Q: What is the target, and where is its site?

A: It is SycD, a bacterial type III secretion chaperone. The site is mostly helical, with one loop.

Q: The target sequence is: MNDQNIDQLSGEEMEDMLMEFFGKGGTFKDLKNMSEDAMEAIYSVAYNLYQGGKYEEAQKVFQFLCFYDHFNRKYFLGLGACQQMQKQFESAIEIFTFALVLDEHDPRPMIYIGDCHLAMGDKTKARQSYESAIEWASESSEYDDEKQRAAEMLNNLTDSEESE

The starting binder, a nanobody, is: EVQLVESGGGLVQPGGSLRLSCAASGRTFSFYAMGWYRQAPGKGRELVAGITSSGRITGYADSVKGRFTISRDNAKNTLYLQMNSLRPEDTAVYYCAFLELNYGGNKPTLTIYWGQGTLVTVSS

Predicted starting complex, target first:
């Protein structure tokens, strides 16, 4: 039995701590001066909740993170992903559009907007979104994986439309 | 046509508070995410705070978190920015904005509609 370092709490232990904090009516004032390490630990909790299918809970944690770090796009992407998985596609698109304002050269928000339109059955907007995502990332190798995913989605849309 | 009119700016001492308001017309206000931007003398315009159309989800610039609160009243078509613990570096013209992702052309475009701004000066 070795509990010598609070920084080594499991994702479940961190989740319980955060849910207890919010359940007690924790406020923004109480969380001032959060360290970068603490923010990353909270992000890991949100990510694990999302991966476990607990989208409503994950959304609350991502919303909190967005409150603290406006330059960290992964929090907005996580928040939008939670809404997308709950089939709240219009709300997810709003969040991803917010992420576009923060950095127009990151293709991820536009790709996820395309995913939302596709899920809503709007293949035209989905196609336009994926094409724009590829164009936005075209001059940077940083987003090669994202460009590849967008190209695959675009090809799937073309193949599907030809089959119909 | 879209019209955004900011008010509530003024001169305030460090540590003070102000509440900005933005009246919106020309669109169905409740359909749009909104934001506050600011532009300090000699600098570019920066996003300060944003809020979803429902008001449920907000985001803040790191420089203002914990001090500023964005809110909206969709019945009054009004956006708010409560600014507390003001600092001299918060001195800027503050702009109300709303964001629209348009699919009218051959690719989506992000359009930001601006008000004329309201000046906030934080000085002793």
């Amino acid at each position: 039995m070795n509990d010598q370092n609070i920084d080594q709490l499991s994702g479940e232990e961190m989740e319980d701590m955060l849910m207890e904090f919010f359940g007690k009516g924790g406020t923004f004032k109480d969380l001032k001066n959060m360290s970068e390490d603490a923010m990353e630990a909270i992000y890991s909790v949100a990510y694990n909740l999302y991966q476990g299918g607990k989208y409503e809970e994950a959304q609350k944690v991502f919303q909190f993170l967005c409150f603290y770090d406006h330059f960290n796009r992964k929090y907005f992407l996580g928040l939008g992903a939670c809404q997308q998985m709950q089939k709240q596609f219009e709300s997810a698109i709003e969040i991803f559009t917010f992420a576009l304002v923060l950095d127009e050269h990151d293709p991820r928000p536009m790709i996820y907007i395309g995913d939302c339109h596709l899920a809503m059955g709007d293949k035209t907007k989905a196609r336009q979104s994926y094409e724009s995502a590829i164009e936005w990332a075209s001059e940077s190798s940083e987003y090669d994986d994202e460009k590849q995913r967008a190209a695959e989605m675009l090809n799937n849309l073309t193949d599907s439309e030809e089959s119909e | 046509e879209v019209q955004l009119v900011e008010s509530g700016g003024g001169l305030v001492q460090p540590g003070g508070s102000l509440r900005l308001s933005c009246a919106a017309s020309g669109r169905t206000f409740s359909f749009y995410a909104m934001g506050w931007y600011r532009q300090a003398p000699g600098k570019g315009r920066e996003l300060v705070a944003g809020i979803t159309s429902s008001g449920r989800i907000t985001g803040y610039a790191d420089s203002v978190k914990g001090r500023f609160t964005i809110s909206r009243d969709n019945a009054k078509n009004t956006l708010y920015l409560q600014m507390n613990s003001l600092r001299p570096e918060d001195t800027a013209v503050y702009y109300c904005a709303f964001l629209e992702l348009n699919y009218g052309g051959n690719k989506p475009t992000l359009t930001i509609y601006w008000g004329q701004g309201t000046l906030v000066t934080v000085s002793s």

Both are numbered sequentially, without an antibody numbering scheme. How are variants judged?

A: Structures and outcomes alike are computed, not measured, with each mutation's effect inferred from the predicted interface. Each variant is compared with the parent sequence, the best so far. Mutated residues always belong to the binder.

Q: What about lysine in place of CDR1's Tyr32, which grazes target Glu94, and valine in place of CDR3's Leu101, which lies against target Met110 and Ile113?

A: Predicted binding is weaker, with no reliable placement of the binder. Valine may be too short for that hydrophobic patch, though lysine could also contribute.

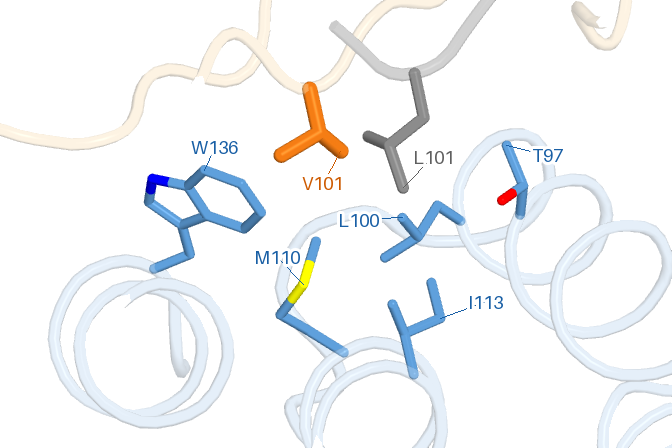
Valine in place of Leu101 near Met110 and Ile113, with the old side chain gray, the new orange and target residues blue. Throughout, dashed lines are the polar contacts of just the one model drawn; the text follows the consensus of the predictions, so the two can differ.

Q: And valine in place of CDR2's Ile57, with proline in place of Leu110? Ile57 touches target Gln63, Leu79 and Ile95; Leu110 touches target Leu100 and Val101.

A: The predicted effect is negative, and the binding geometry is uncertain. Both mutations trim hydrophobic side chains, and proline may also distort CDR3.

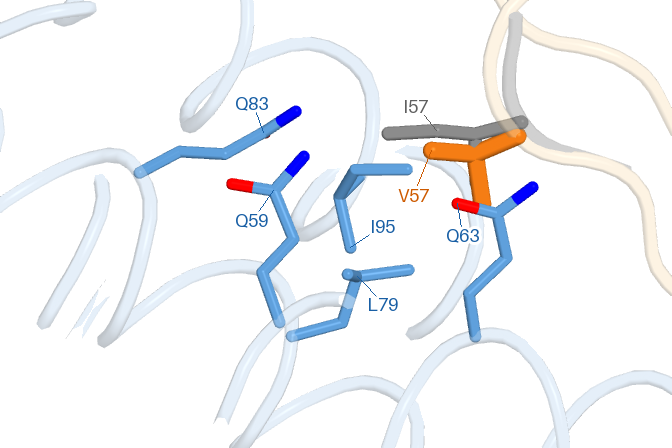
Valine in place of Ile57, overlaid on the parent's pose near target Gln63, Leu79 and Ile95.

Q: Take serine in place of Gly104, which has no lasting contact, and alanine in place of Pro108, which rests on target Met110, Gln128 and Ser132.

A: Predicted binding is much stronger, making this the parent sequence. Ser104 only brushes Gln128, while Ala108 keeps Met110 and its backbone hydrogen-bonds to Gln128 and Ser132. The backbone NH that proline lacks probably helps.

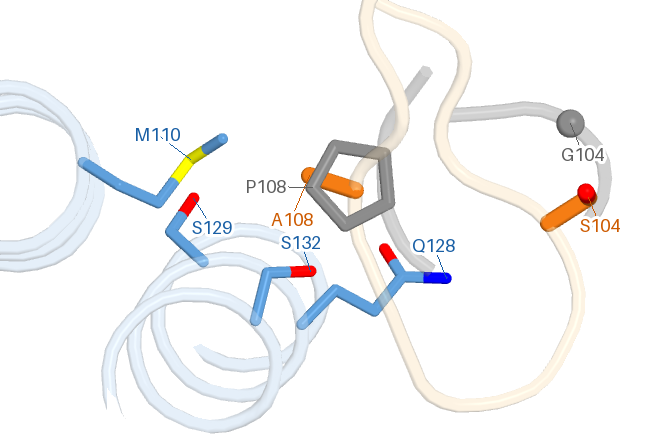
Alanine in place of Pro108 and serine in place of Gly104, near target Gln128 and Ser132.

Q: What of proline in place of that hydrogen-bonded Ala108, plus isoleucine in place of Thr52, which leans on target Glu94?

A: The pair is predicted to impair binding greatly. Ile52 still meets Glu94, but position 108 loses both hydrogen bonds. That supports the backbone explanation without isolating it.

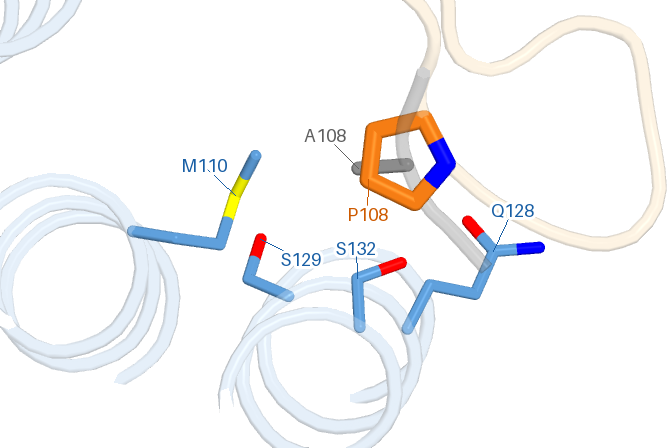
Proline in place of Ala108, near target Met110, Gln128 and Ser132.

Q: Consider serine in place of Thr52, threonine in place of Leu99 and aspartate in place of Tyr103. On the target, Thr52 touches Glu94, Leu99 touches Phe98 and Val101, and Tyr103 hydrogen-bonds to His117 while lying along Lys125 and Gln128.

A: Predicted binding is far weaker, and no dependable complex emerges. Smaller, more polar side chains likely give up too much packing.

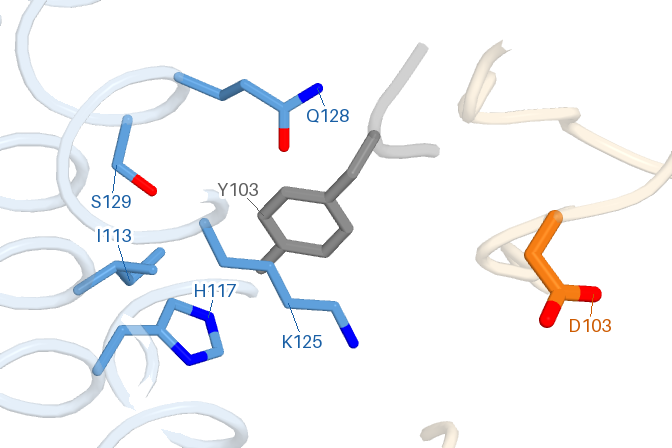
Aspartate in place of Tyr103, overlaid on the parent's pose near target His117, Lys125 and Gln128.

Q: How about isoleucine in place of Leu101, now against target Ile113, and arginine in place of Lys107, salt-bridged to target Glu135?

A: The predicted effect is positive, and both enter the parent sequence. Ile101 adds target Thr97, while Arg107 keeps the bridge and also lies against Glu131 and Ser132. Either broader contact could explain the gain.

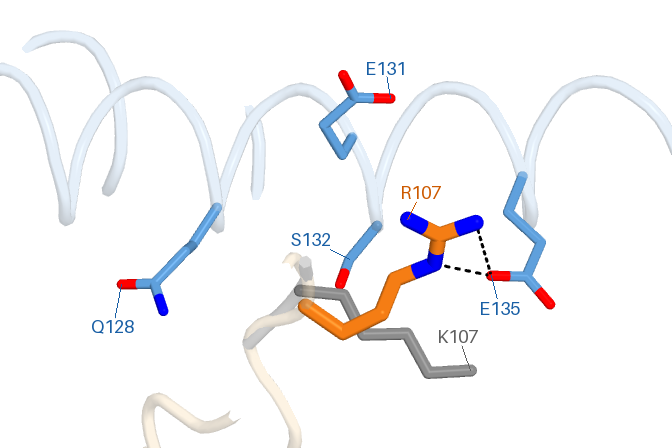
Arginine in place of Lys107, near target Glu131, Ser132 and Glu135.

Q: What happens with lysine in place of Gly50, which skims target Phe98, and leucine in place of Ile112, which has no stable contact?

A: Predicted binding is much weaker, with the binder's position unresolved. A long, charged side chain may not fit beside that aromatic surface.

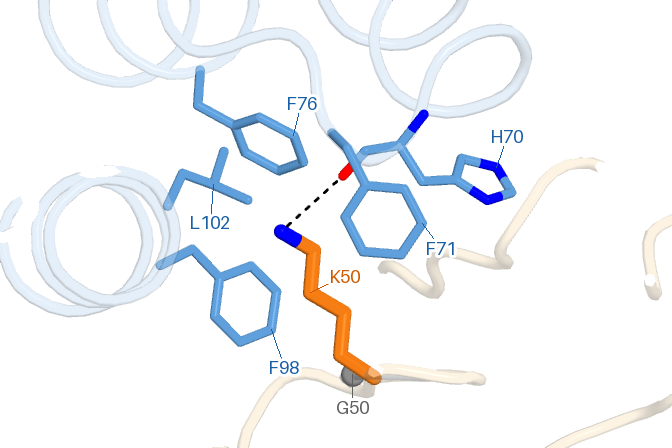
Lysine in place of Gly50, near target Phe71, Phe76 and Phe98.

Q: Take arginine in place of Ser53, leucine in place of Ile101 and arginine in place of Leu110. On the target, Ser53 hydrogen-bonds to Glu94, Ile101 touches Thr97 and Ile113, and Leu110 touches Leu100 and Val101.

A: The predicted effect is strongly negative. Arg53 keeps only the backbone hydrogen bond, Leu101 shifts to target Leu100 and Met110, and Arg110 turns to target Glu104 and Trp136. These contacts apparently cannot replace the original packing.

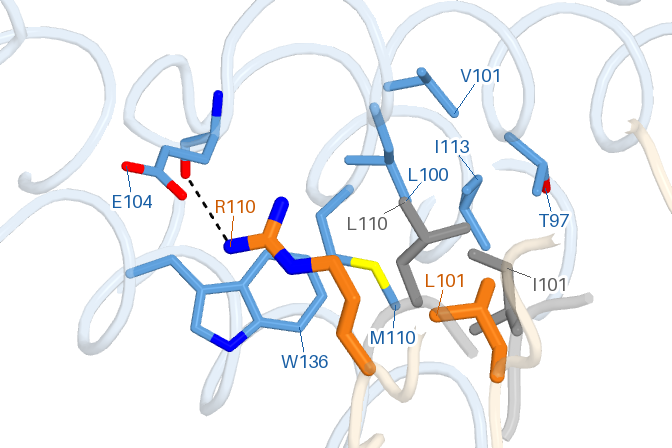
Leucine in place of Ile101 and arginine in place of Leu110, near target Leu100, Glu104 and Trp136.

Q: And leucine in place of Ile51, valine in place of Ile57 and tyrosine in place of Arg107? On the target, Ile51 grazes Phe98, Ile57 touches Gln63 and Leu79, and Arg107 bridges to Glu135.

A: Predicted binding is essentially unchanged, so the parent sequence stays. Leu51 still grazes Phe98, Val57 meets Leu79 and Ile95, and Tyr107 covers Glu131, Ser132 and Glu135. New packing, including binder Tyr32 on Glu94, may offset the lost salt bridge and Ser53 hydrogen bonds.

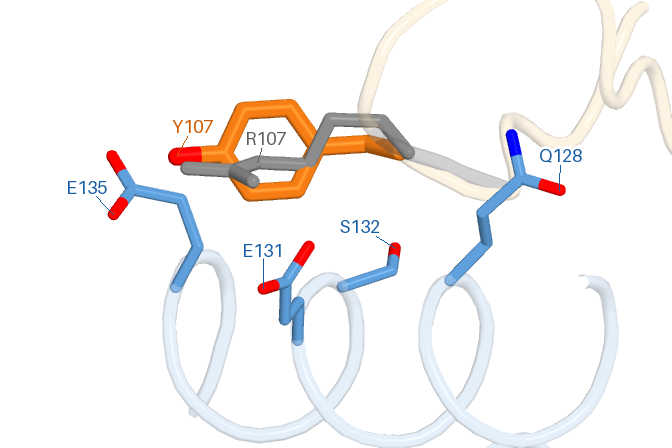
Tyrosine in place of Arg107, near target Glu131, Ser132 and Glu135.

Q: What about glycine in place of Ser53, and serine in place of both Gly105 and Arg107? Their target partners are Glu94, Gln128 (through Gly105's backbone) and Glu135, respectively.

A: This variant is predicted to impair binding. Gly53 retains only its backbone bond, the Gln128 bond passes to Ser104, and Ser107 hardly reaches the target. Lost side-chain contacts are the likely cost.

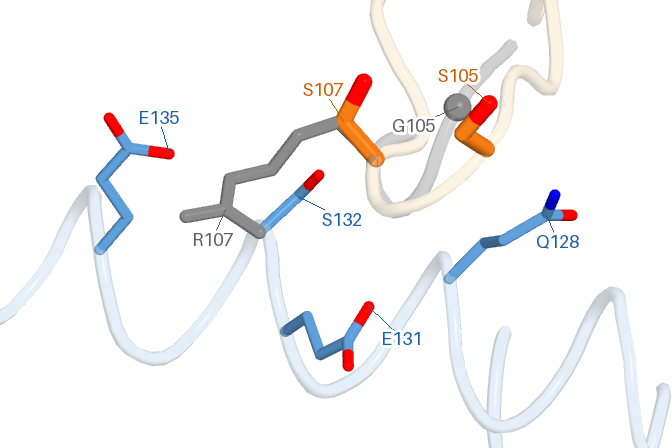
Serine in place of Arg107 and Gly105, near target Gln128 and Glu135.

Q: Consider histidine in place of both Phe31 and Ser53, with threonine in place of Ile101. Phe31 has no consistent contact, Ser53 bonds to target Glu94, and Ile101 touches target Thr97 and Ile113.

A: Predicted binding is far weaker. His31 brushes Glu94 and His53 preserves both hydrogen bonds, but Thr101 only skims Thr97, and binder Leu99 leaves Phe98. Lost hydrophobic packing seems the likeliest cause.

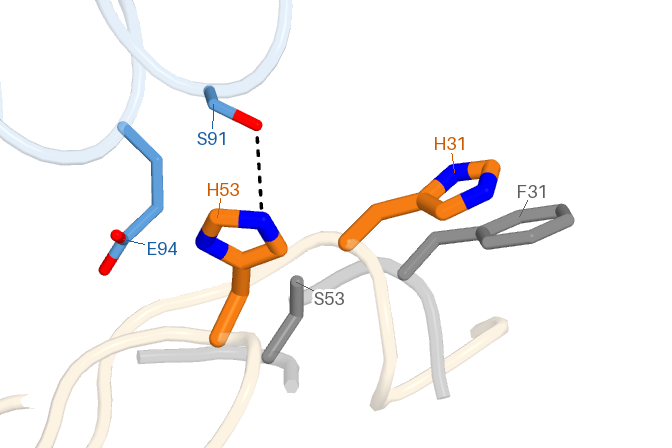
Histidine in place of Ser53 and Phe31, near target Ser91 and Glu94.

Q: What of serine in place of that same Ile101, and alanine in place of Ser104, which brushes target Gln128?

A: The predicted effect is large and negative, with no convincing pose. As with valine and threonine, position 101 may be too small to cover Ile113.

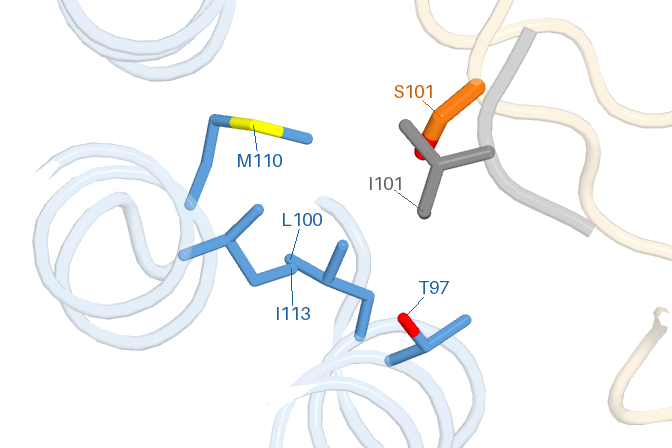
Serine in place of Ile101, near target Thr97, Met110 and Ile113.

Q: In CDR1, what about serine in place of Phe31, leucine in place of Tyr32 and valine in place of Ala33? Only Ala33 has a steady target contact, with Phe98.

A: The trio is predicted to improve binding and joins the parent sequence. Val33 rests on Glu94, Ser31 grazes it, and Leu32 makes no firm contact. Binder Tyr60 swaps its backbone hydrogen bond from target His70 to Phe71. The binder may sit differently, but the contacts single out no mutation.

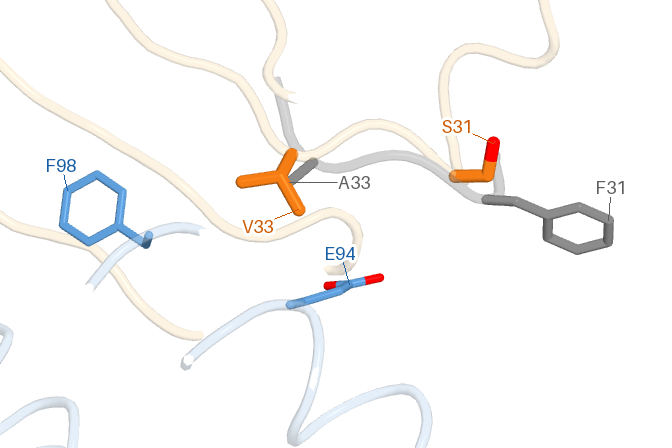
Valine in place of Ala33 and serine in place of Phe31, near target Glu94 and Phe98.

Q: How about arginine in place of Thr52, now just brushing target Glu94 and Ile95, and leucine in place of Ile57, against target Gln63, Leu79 and Ile95?

A: Predicted binding is weaker, although Arg52 salt-bridges to Glu94 and hydrogen-bonds to target Ser91. Leu57 trades its partners for Phe76, and Tyr60 loses its bond to Phe71, which may outweigh those gains.

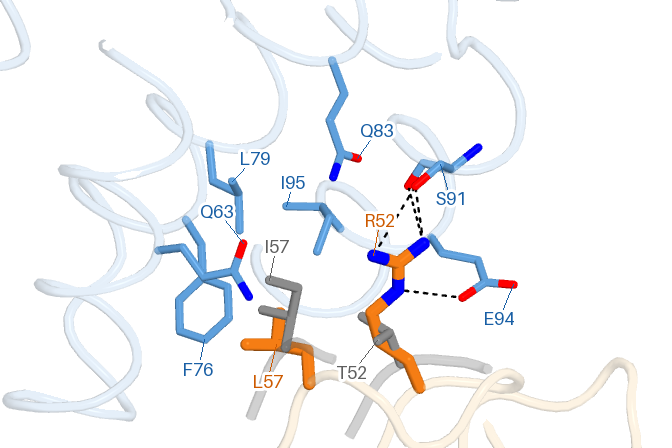
Leucine in place of Ile57 and arginine in place of Thr52, near target Phe76, Ser91 and Glu94.

Q: And leucine in place of Tyr103, threonine in place of Ser104 and tyrosine in place of Arg107? On the target, Tyr103 bonds to His117, Ser104 grazes Gln128, and Arg107 bridges to Glu131 and Glu135.

A: These are predicted to impair binding severely, leaving no trustworthy pose. Tyr107 appeared tolerable earlier, so suspicion falls mainly on losing Tyr103's ring and hydroxyl.

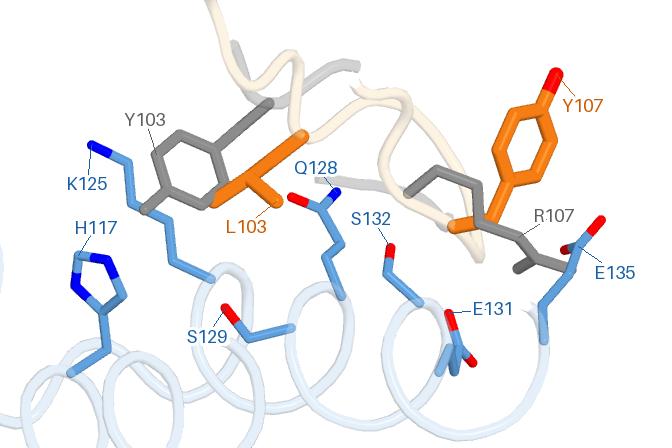
Leucine in place of Tyr103 and tyrosine in place of Arg107, near target His117, Glu131 and Glu135.

Q: Which design is best overall?

A: The one carrying Ser31, Leu32, Val33, Ile101, Ser104, Arg107 and Ala108. Its interface is confidently modelled, and predicted binding is much stronger than at the start.

Its sequence is: EVQLVESGGGLVQPGGSLRLSCAASGRTFSSLVMGWYRQAPGKGRELVAGITSSGRITGYADSVKGRFTISRDNAKNTLYLQMNSLRPEDTAVYYCAFLEINYSGNRATLTIYWGQGTLVTVSS

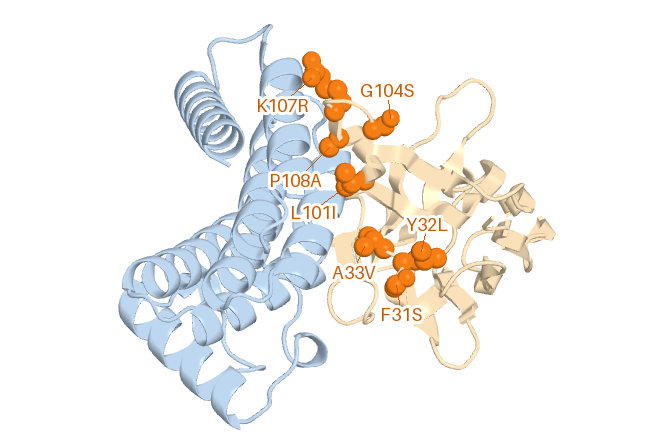
The final complex, with the target pale blue, the binder pale orange and side chains that differ from the start as orange spheres.

Q: What does this target want from a binder?

A: The predictions favor hydrophobic side chains along its nonpolar surface: binder Ile57 on target Leu79 and Ile95, Leu99 on Phe98 and Val101, Ile101 on Met110 and Ile113, and Leu110 on Leu100 and Val101. Around these, they favor binder Ser53 bonding to Glu94, Tyr103 bonding to His117, Ala108's backbone engaging Gln128 and Ser132, and a large residue at 107, such as arginine, against Glu131 and Glu135.

They disfavor small or polar residues at binder position 101, proline at 108 or 110, replacing Tyr103, and added charge at 50 or 110. Since mutations always come in groups here, each preference remains an inference.